User: The target is a bacterial DUF4398 domain-containing protein.

Target sequence: MIHKPLSLLRNLLPLAFLLALSGGVFAQEIGPAQEQDFMDGKNAMEAAQKAQAEKYAPEPLKQAQELLAMANEARSQKDSVKFSQASRLARAYAELAKATAELKAEEEKLALTQEELQKARTELDRLKKSSQ

Starting minibinder sequence: SDNAAILARLNRQIAGVRRAIARVKAELDERDTPPGKRRLKALYEELIDLLEQPYDTSQIVVRELQ

This is the structural model for those sequences.
């Protein structure tokens, strides 16, 4: 039995299957990679706040804040899967909040510049008529 | 970068023209004079020229962000 090459290969197949299942079933510990996911979420939130997402994109910003709170709760429970998943989702909502805020801030700037241009042209026309 | 420096100079020029308009309008409110009106007209012409640049830029940025 021990010297049969086919029996050794048969025993290795179940072991390879168990290793494949173990990689898909067991949660990883909270380590540097999971903490980086959390830091990426926090950094994306700070970037959204700097883009004034509180004013321009309050809904996705609130979602990101709630997801970072969920990540903190998952950390306290040593739930590494929830910790990383909530962190990555928080980053996604924070990035959405930043992009939305940048668009709305630029739209507001465009509208204000258009209004100022229109007023300046109206005043110039008035002055040209009064000097005729 | 070069774009940041150009934008900063443009914003300073716009702010300067806005202040000059406010001063000349206040002077004309006190004493309405032909030289003051000519000066105000020239300032509005300059303001329009300066504002067209950021208007065009903002239109492009909005289009690109959508």
């Amino acid at each position: 039995m021990i010297h049969k090459p086919l029996s050794l290969l048969r025993n290795l197949l179940p072991l390879a299957f168990l290793l494949a299942l173990s990689g898909g079933v067991f949660a990883q510990e909270i380590g540097p990679a999971q903490e980086q996911d959390f830091m990426d979420g926090k950094n994306a939130m700070e970037a959204a706040q700097k883009a004034q997402a509180e004013k321009y994109a309050p809904e996705p910003l609130k979602q990101a804040q709630e997801l970072l709170a969920m990540a903190n709760e998952a950390r306290s429970q040593k739930d590494s899967v929830k910790f990383s998943q909530a962190s990555r989702l928080a980053r996604a909502y924070a990035e959405l909040a930043k992009a939305t805020a940048e668009l709305k801030a630029e739209e507001e700037k465009l509208a204000l510049t258009q209004e100022e241009l229109q007023k300046a042209r109206t005043e110039l026309d008035r002055l040209k008529k009064s000097s005729q | 970068s070069d774009n940041a420096a150009i934008l900063a100079r443009l914003n300073r020029q716009i702010a300067g023209v806005r202040r000059a308009i406010a001063r000349v309008k206040a002077e004309l409110d006190e004493r309405d004079t032909p030289p003051g009106k000519r000066r105000l007209k020239a300032l509005y012409e300059e303001l329009i020229d300066l504002l067209e640049q950021p208007y065009d830029t903002s239109q492009i940025v909005v289009r690109e962000l959508q």

Reply: All structures here are modeled, so every effect on binding is a prediction, not a measurement.

User: What does the first step, L40E/L47V/E52N, do to the binder?

Reply: It comes out far behind in the prediction, so the start remains the parent. Originally, binder L40 rests against target L127, L47 grazes target E116 and A120, and E52 forms a salt bridge with target R121. The variant cannot be placed reliably. Losing both a hydrophobic contact and a charge pair may explain this, but no substitution is isolated.

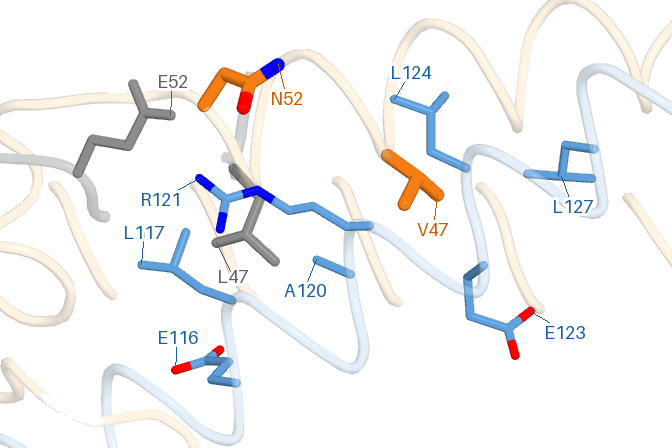
L47V and E52N overlaid on the parent's pose near target E116, A120 and R121, with old side chains gray, new ones orange and target residues blue. Throughout, dashed lines are the polar contacts of just the one model drawn; the text follows the consensus of the predictions, so the two can differ.

User: What about K41I?

Reply: The calculation strongly disfavors it. Binder K41 lies along target L124, L127 and K128, while I41 yields no dependable binding mode. A branched side chain may be a poor substitute for lysine's long, flexible stem and charged tip.

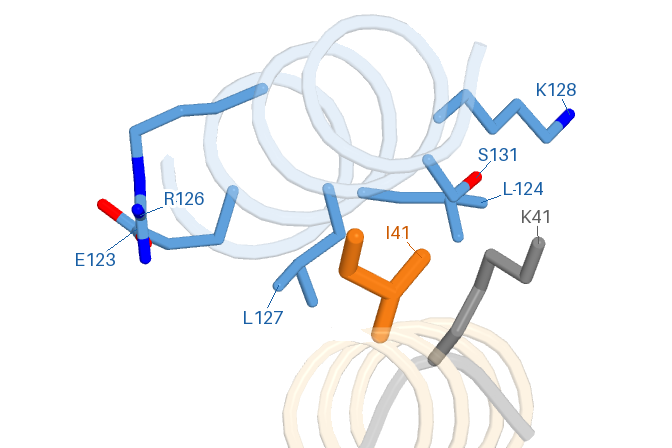
K41I overlaid on the parent's pose beside target L124, L127 and K128.

User: How does P54R fare?

Reply: It is predicted to bind more tightly and becomes the parent. P54 has no steady partner, whereas R54 touches and hydrogen-bonds to target T113. Removing proline may also steady the binder's second helix. Other contacts shift: binder L65 gains target E102 and E106, while S58 loses its hydrogen bond to the latter.

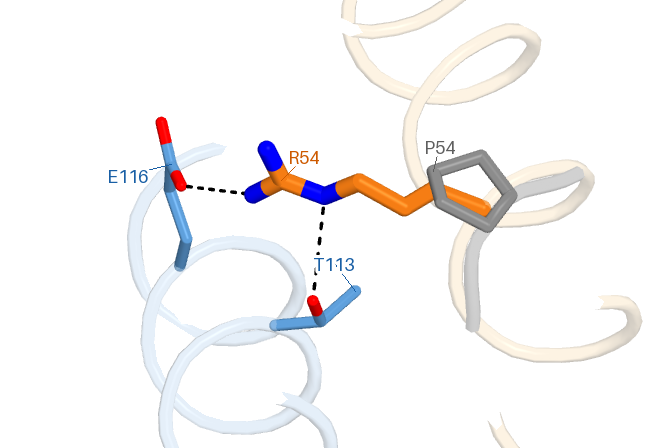
P54R with target T113 and E116.

User: And V62I on that parent?

Reply: The prediction is about level, so V62 stays. The larger isoleucine keeps valine's contacts with target E106 and E107 and adds L110. However, binder R54 loses its hydrogen bond to target T113 amid other rearrangements, possibly offsetting the gain.

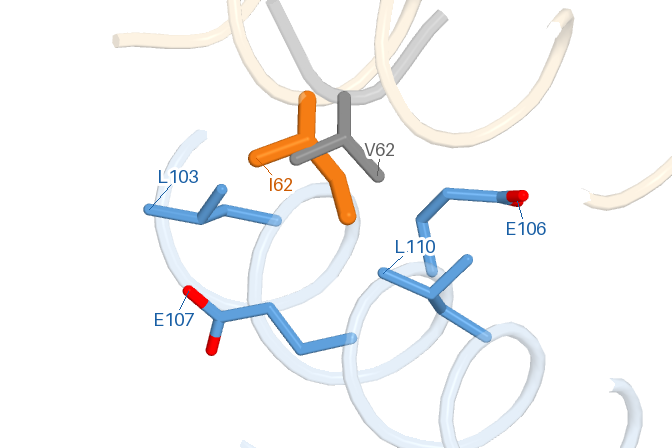
V62I among target E106, E107 and L110.

User: What happens with Y44L/L65F?

Reply: The pair is predicted to destabilize the complex greatly and is dropped. Binder Y44 spans target A120, E123, L124 and L127, but leucine reaches only E123 and L124. F65 keeps target E102 and L103 and loses E106. Reduced coverage at 44 is a plausible cause, though either substitution could contribute.

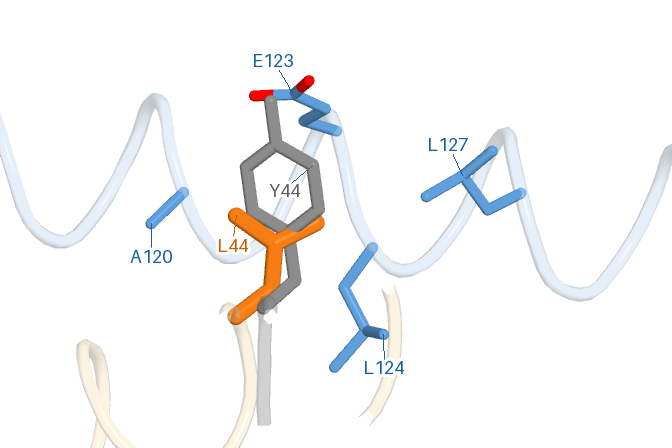
Y44L against target A120, E123, L124 and L127.

User: How about L40Y/L51R?

Reply: This variant is predicted to bind far more weakly. Binder position 40 loses target L127, and the pose changes: L51 sits against target E116 and L117, but R51 lies by L103 and E106 and pairs with E102. That salt bridge belongs to a different arrangement, so it is no simple addition to the parent's interface.

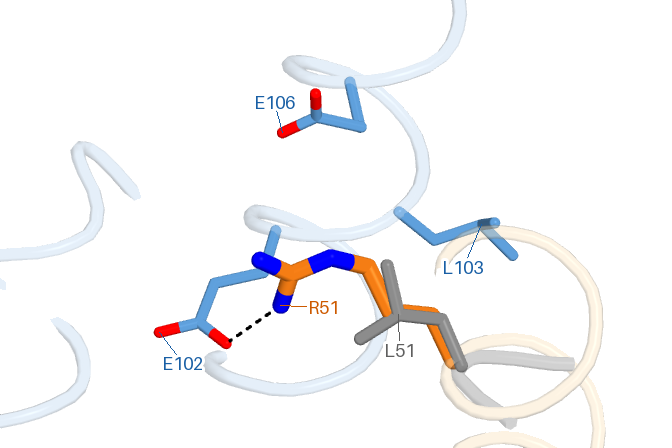
L51R near target E102, L103 and E106, with the parent overlaid on the new pose.

User: What does L51F/S58V give?

Reply: It falls far behind in the prediction. In the parent, L51 meets target E116 and L117, and S58 meets target L110; the variant's placement is uncertain. The ring may crowd the interface, or valine may suit the helix poorly.

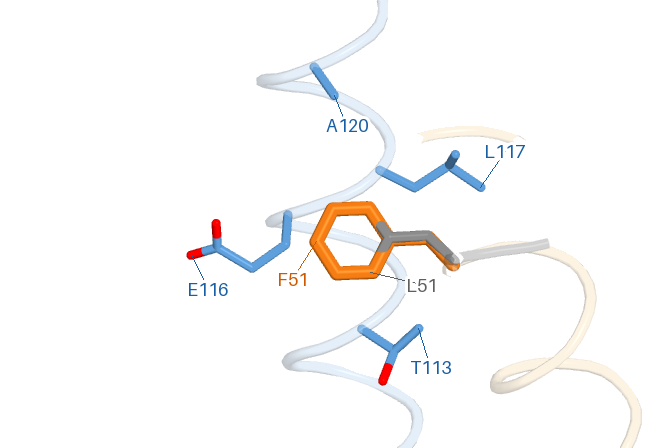
L51F with target T113, E116, L117 and A120.

User: And V61R/L65W, near the binder's C terminus?

Reply: This step is disfavored by the calculation. R61 adds a salt bridge to valine's contact with target E106, but W65 loses that glutamate while retaining target E102 and L103. Binder Q59 and Q66 also let go of target L110 and L103, respectively. The lost packing may outweigh the new charge pair.

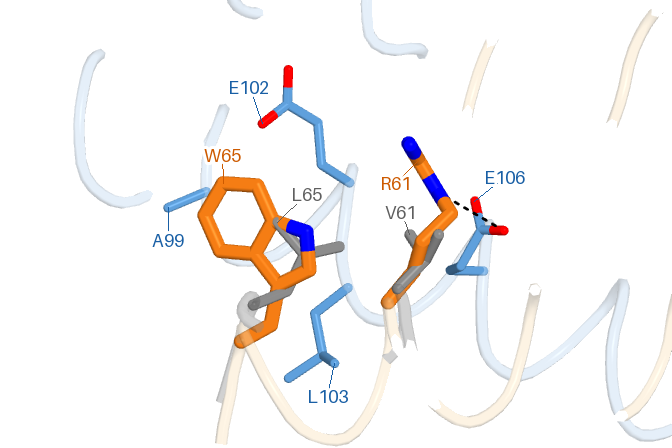
V61R and L65W beside target E102, L103 and E106.

User: What is the effect of K41R/L51Y?

Reply: Predicted binding hardly changes, and the parent stays. R41 keeps lysine's contacts with target L124, L127 and K128, though not its hydrogen bond to S131. Y51 meets target E116 and L117 as leucine does. A ring can apparently fit at 51, which weakens the crowding explanation for L51F/S58V.

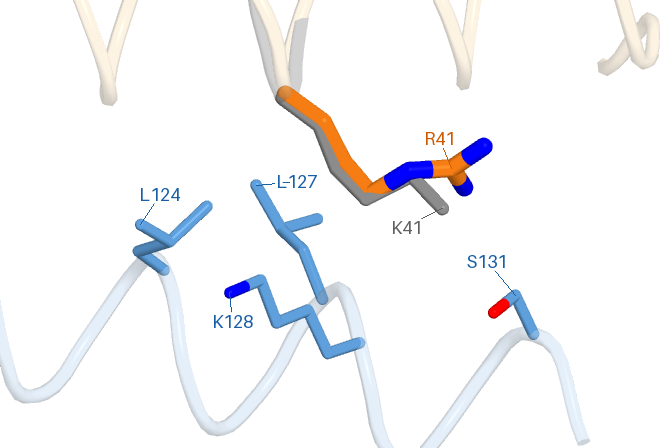
K41R with target L124, L127, K128 and S131.

User: How does L51M/V61N compare?

Reply: It is predicted to bind much more weakly. M51 still touches target E116 and L117, and N61 still touches target E106. Binder R54 and Q59 lose packing against target T113 and L110, respectively, but the contacts do not readily explain so large a drop.

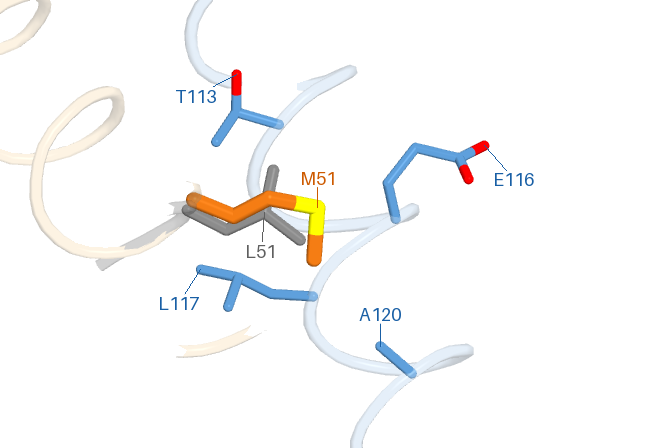
L51M near target T113, E116 and L117.

User: What about E52R/R54D/Y55F?

Reply: The calculation heavily disfavors it and finds no reliable placement. In the parent, E52 pairs with target R121, R54 hydrogen-bonds to target T113, and Y55 covers target L110, T113 and Q114. The charge reversals could bring repulsion from target R121 and E116, though their effects cannot be separated from Y55F.

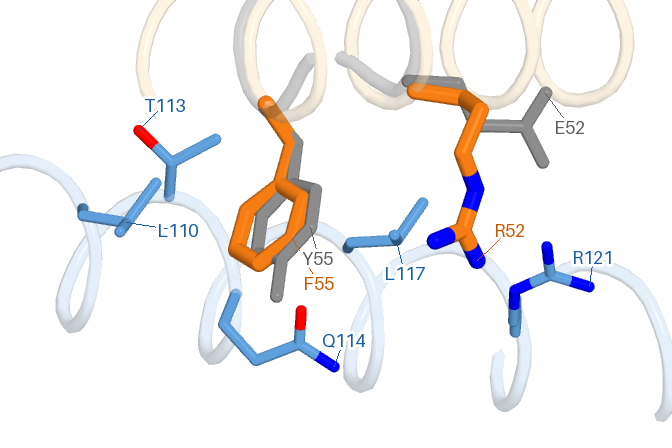
E52R and Y55F with target L110, T113, Q114, L117 and R121.

User: And R18H/Y55A/Q59I?

Reply: It comes out ahead in the prediction and becomes the parent. On the binder's first helix, H18 replaces a salt bridge to target E116 with a hydrogen bond. A55 only brushes target L110 and T113, giving up most of tyrosine's contact. I59 meets target L110 as glutamine does, and its hydrophobic side chain may suit that leucine better, but the credit belongs to the set.

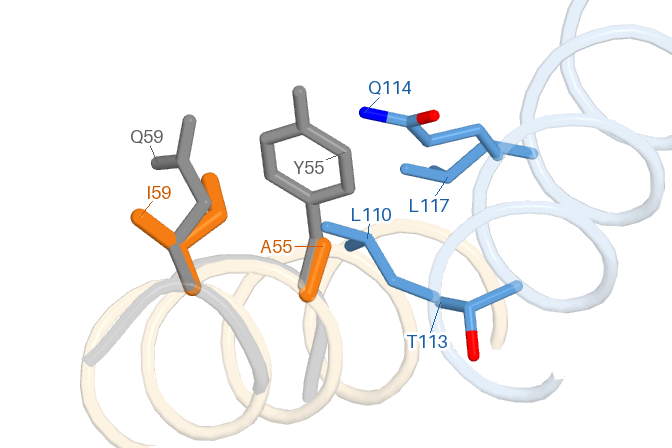
Y55A and Q59I near target L110, T113 and Q114.

User: What follows from E52N/A55E/L65I?

Reply: The calculation shows no clear preference, so the parent is kept. N52 hydrogen-bonds to target R121 in place of the salt bridge and loses L117. E55 reaches target Q114 and L117, hydrogen-bonding to the former, which may compensate. I65 preserves leucine's contacts.

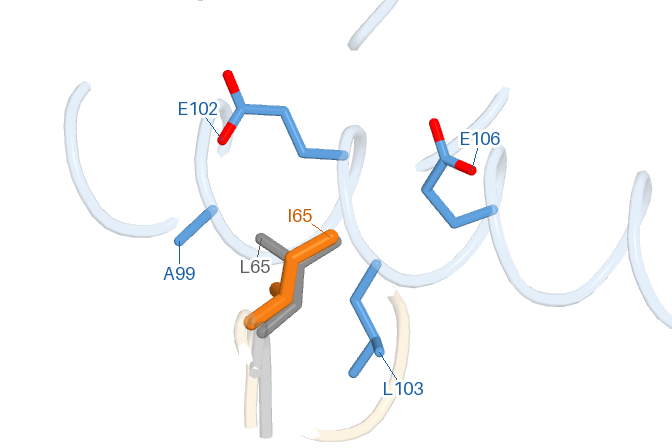
L65I beside target E102, L103 and E106.

User: How does Q13E/L47K do?

Reply: It roughly ties in the prediction and is not carried forward. Binder position 13 has no steady target contact either way. K47 keeps leucine's contact with target A120 and adds a salt bridge to E116, perhaps worth little because water competes for both charges.

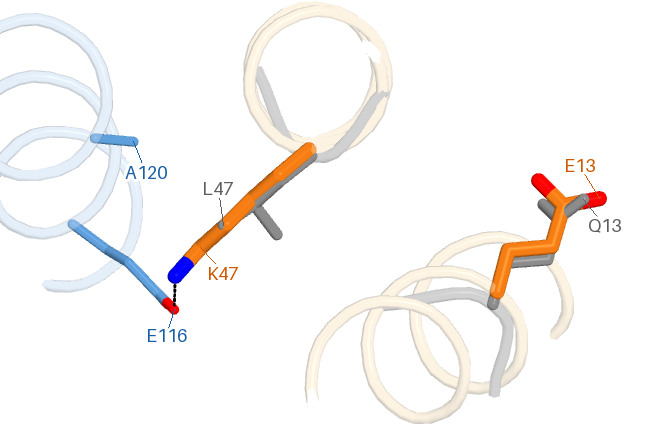
Q13E and L47K with target E116 and A120.

User: What does V62I do on the current parent?

Reply: Predicted binding is again about the same, so V62 remains. Isoleucine adds target L110 to E106 and E107, and binder L51 picks up target T113. These extra contacts bring no clear advantage.

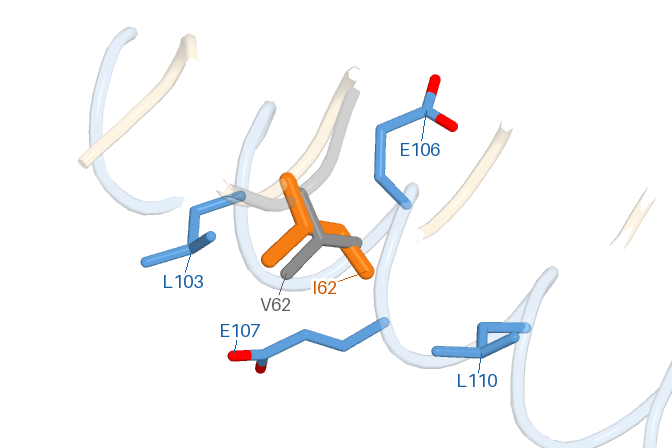
V62I facing target E106, E107 and L110.

User: And K41D?

Reply: This substitution is predicted to destabilize the complex. Binder K41 reaches target L124, L127 and K128 and hydrogen-bonds to S131, whereas aspartate retains only L124. Binder E45 gains a salt bridge to target K128, apparently too little to compensate. Together with K41I, this suggests that reach matters here.

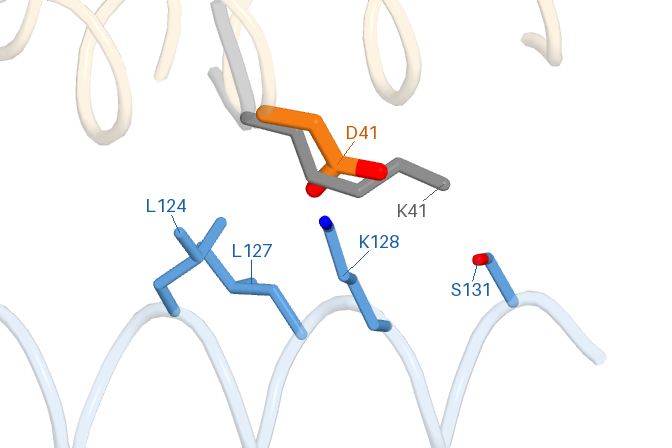
K41D near target L124, L127, K128 and S131.

User: What about S58Q/V62I?

Reply: The pair is predicted to stabilize the complex and becomes the parent. Where S58 touches only target L110, Q58 also reaches K109 and hydrogen-bonds to T113. I62 again adds target L110. Since V62I alone changes little on the same parent, the longer polar side chain at 58 probably drives the gain, possibly with help from I62.

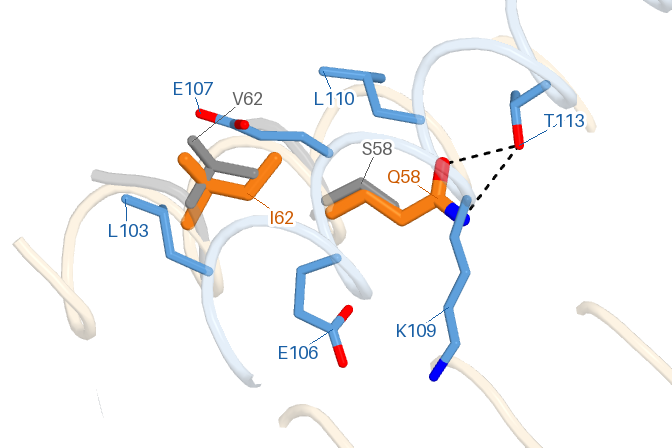
S58Q and V62I with target E106, E107, K109, L110 and T113.

User: How does L40D/I48F/L51E turn out?

Reply: It lands far behind in the prediction, with no trustworthy binding mode. In the parent, L40 meets target L127, I48 meets target A120, R121 and L124, and L51 meets target T113, E116 and L117. Carboxylates likely suit these leucine-rich patches poorly, especially beside E116, and F48 may be too bulky.

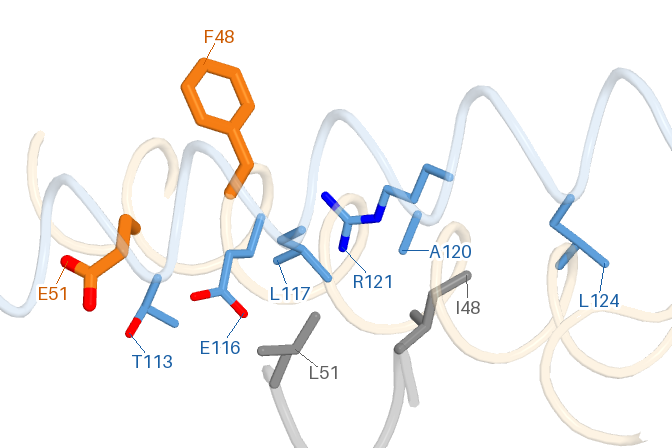
I48F and L51E overlaid on the parent's pose near target E116, L117, A120 and L124.

User: And K41W/Y44F/Q58S?

Reply: It is predicted to bind more weakly, so the parent stands. W41 loses target L127 and the hydrogen bond to S131, while F44 keeps all of tyrosine's partners. S58 gives up target K109 and the hydrogen bond to T113. The contacts point toward binder positions 41 and 58 without separating them.

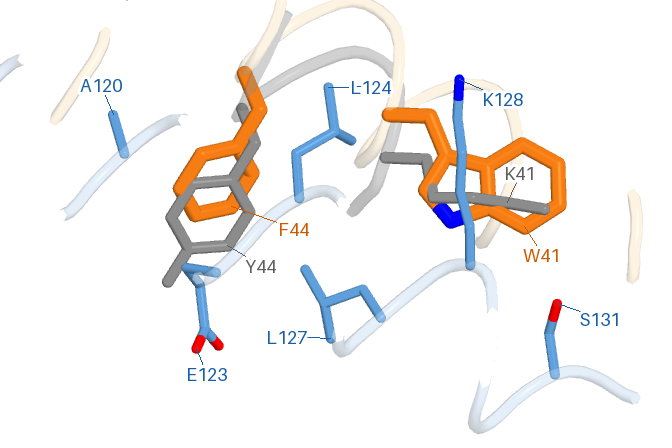
K41W and Y44F against target A120, E123, L124, L127, K128 and S131.

User: Which design is best overall?

Reply: The one carrying R18H/P54R/Y55A/S58Q/Q59I/V62I, which comes out far ahead of the start in the prediction and has a confidently modeled interface.

Final sequence: SDNAAILARLNRQIAGVHRAIARVKAELDERDTPPGKRRLKALYEELIDLLEQRADTQIIVIRELQ

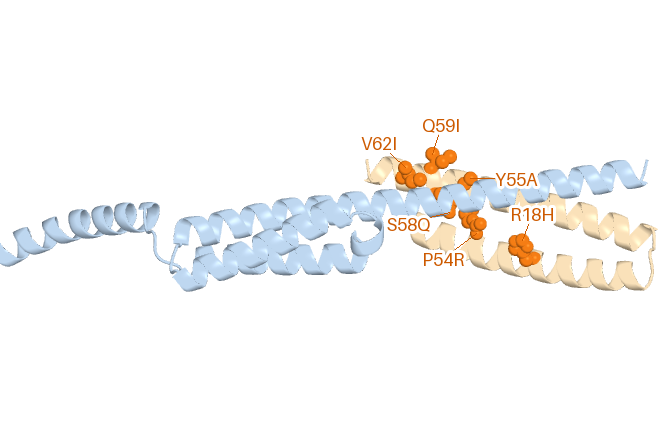
The whole final complex, with the target pale blue, the binder pale orange and side chains that differ from the start as orange spheres.

User: What does this target want from a binder?

Reply: The predictions favor a helix that follows the target's stripe of leucines: L103, L110, L117, L124 and L127. At one end, they favor hydrophobic binder residues at 40 and 48, a long, positively charged side chain at 41, and probably an aromatic ring at 44. In the middle, binder L51 covers target L117, with tyrosine tolerated in one combination, and binder E52 pairs with target R121.

Further along, the favored design uses long polar side chains, R54 and Q58, to hydrogen-bond to target T113, while position 55 can be small. Aliphatic binder residues at 59, 61, 62 and 65 cover target L110, L103 and the neighboring glutamates.

The predictions argue against short or beta-branched residues at binder position 41. Less certainly, because these substitutions come in groups, they argue against charges at 40 or 51, a smaller residue at 44, polar residues at 61 and charge reversals at 52 and 54. An added salt bridge does not reliably improve predicted binding, particularly when packing is lost along with it.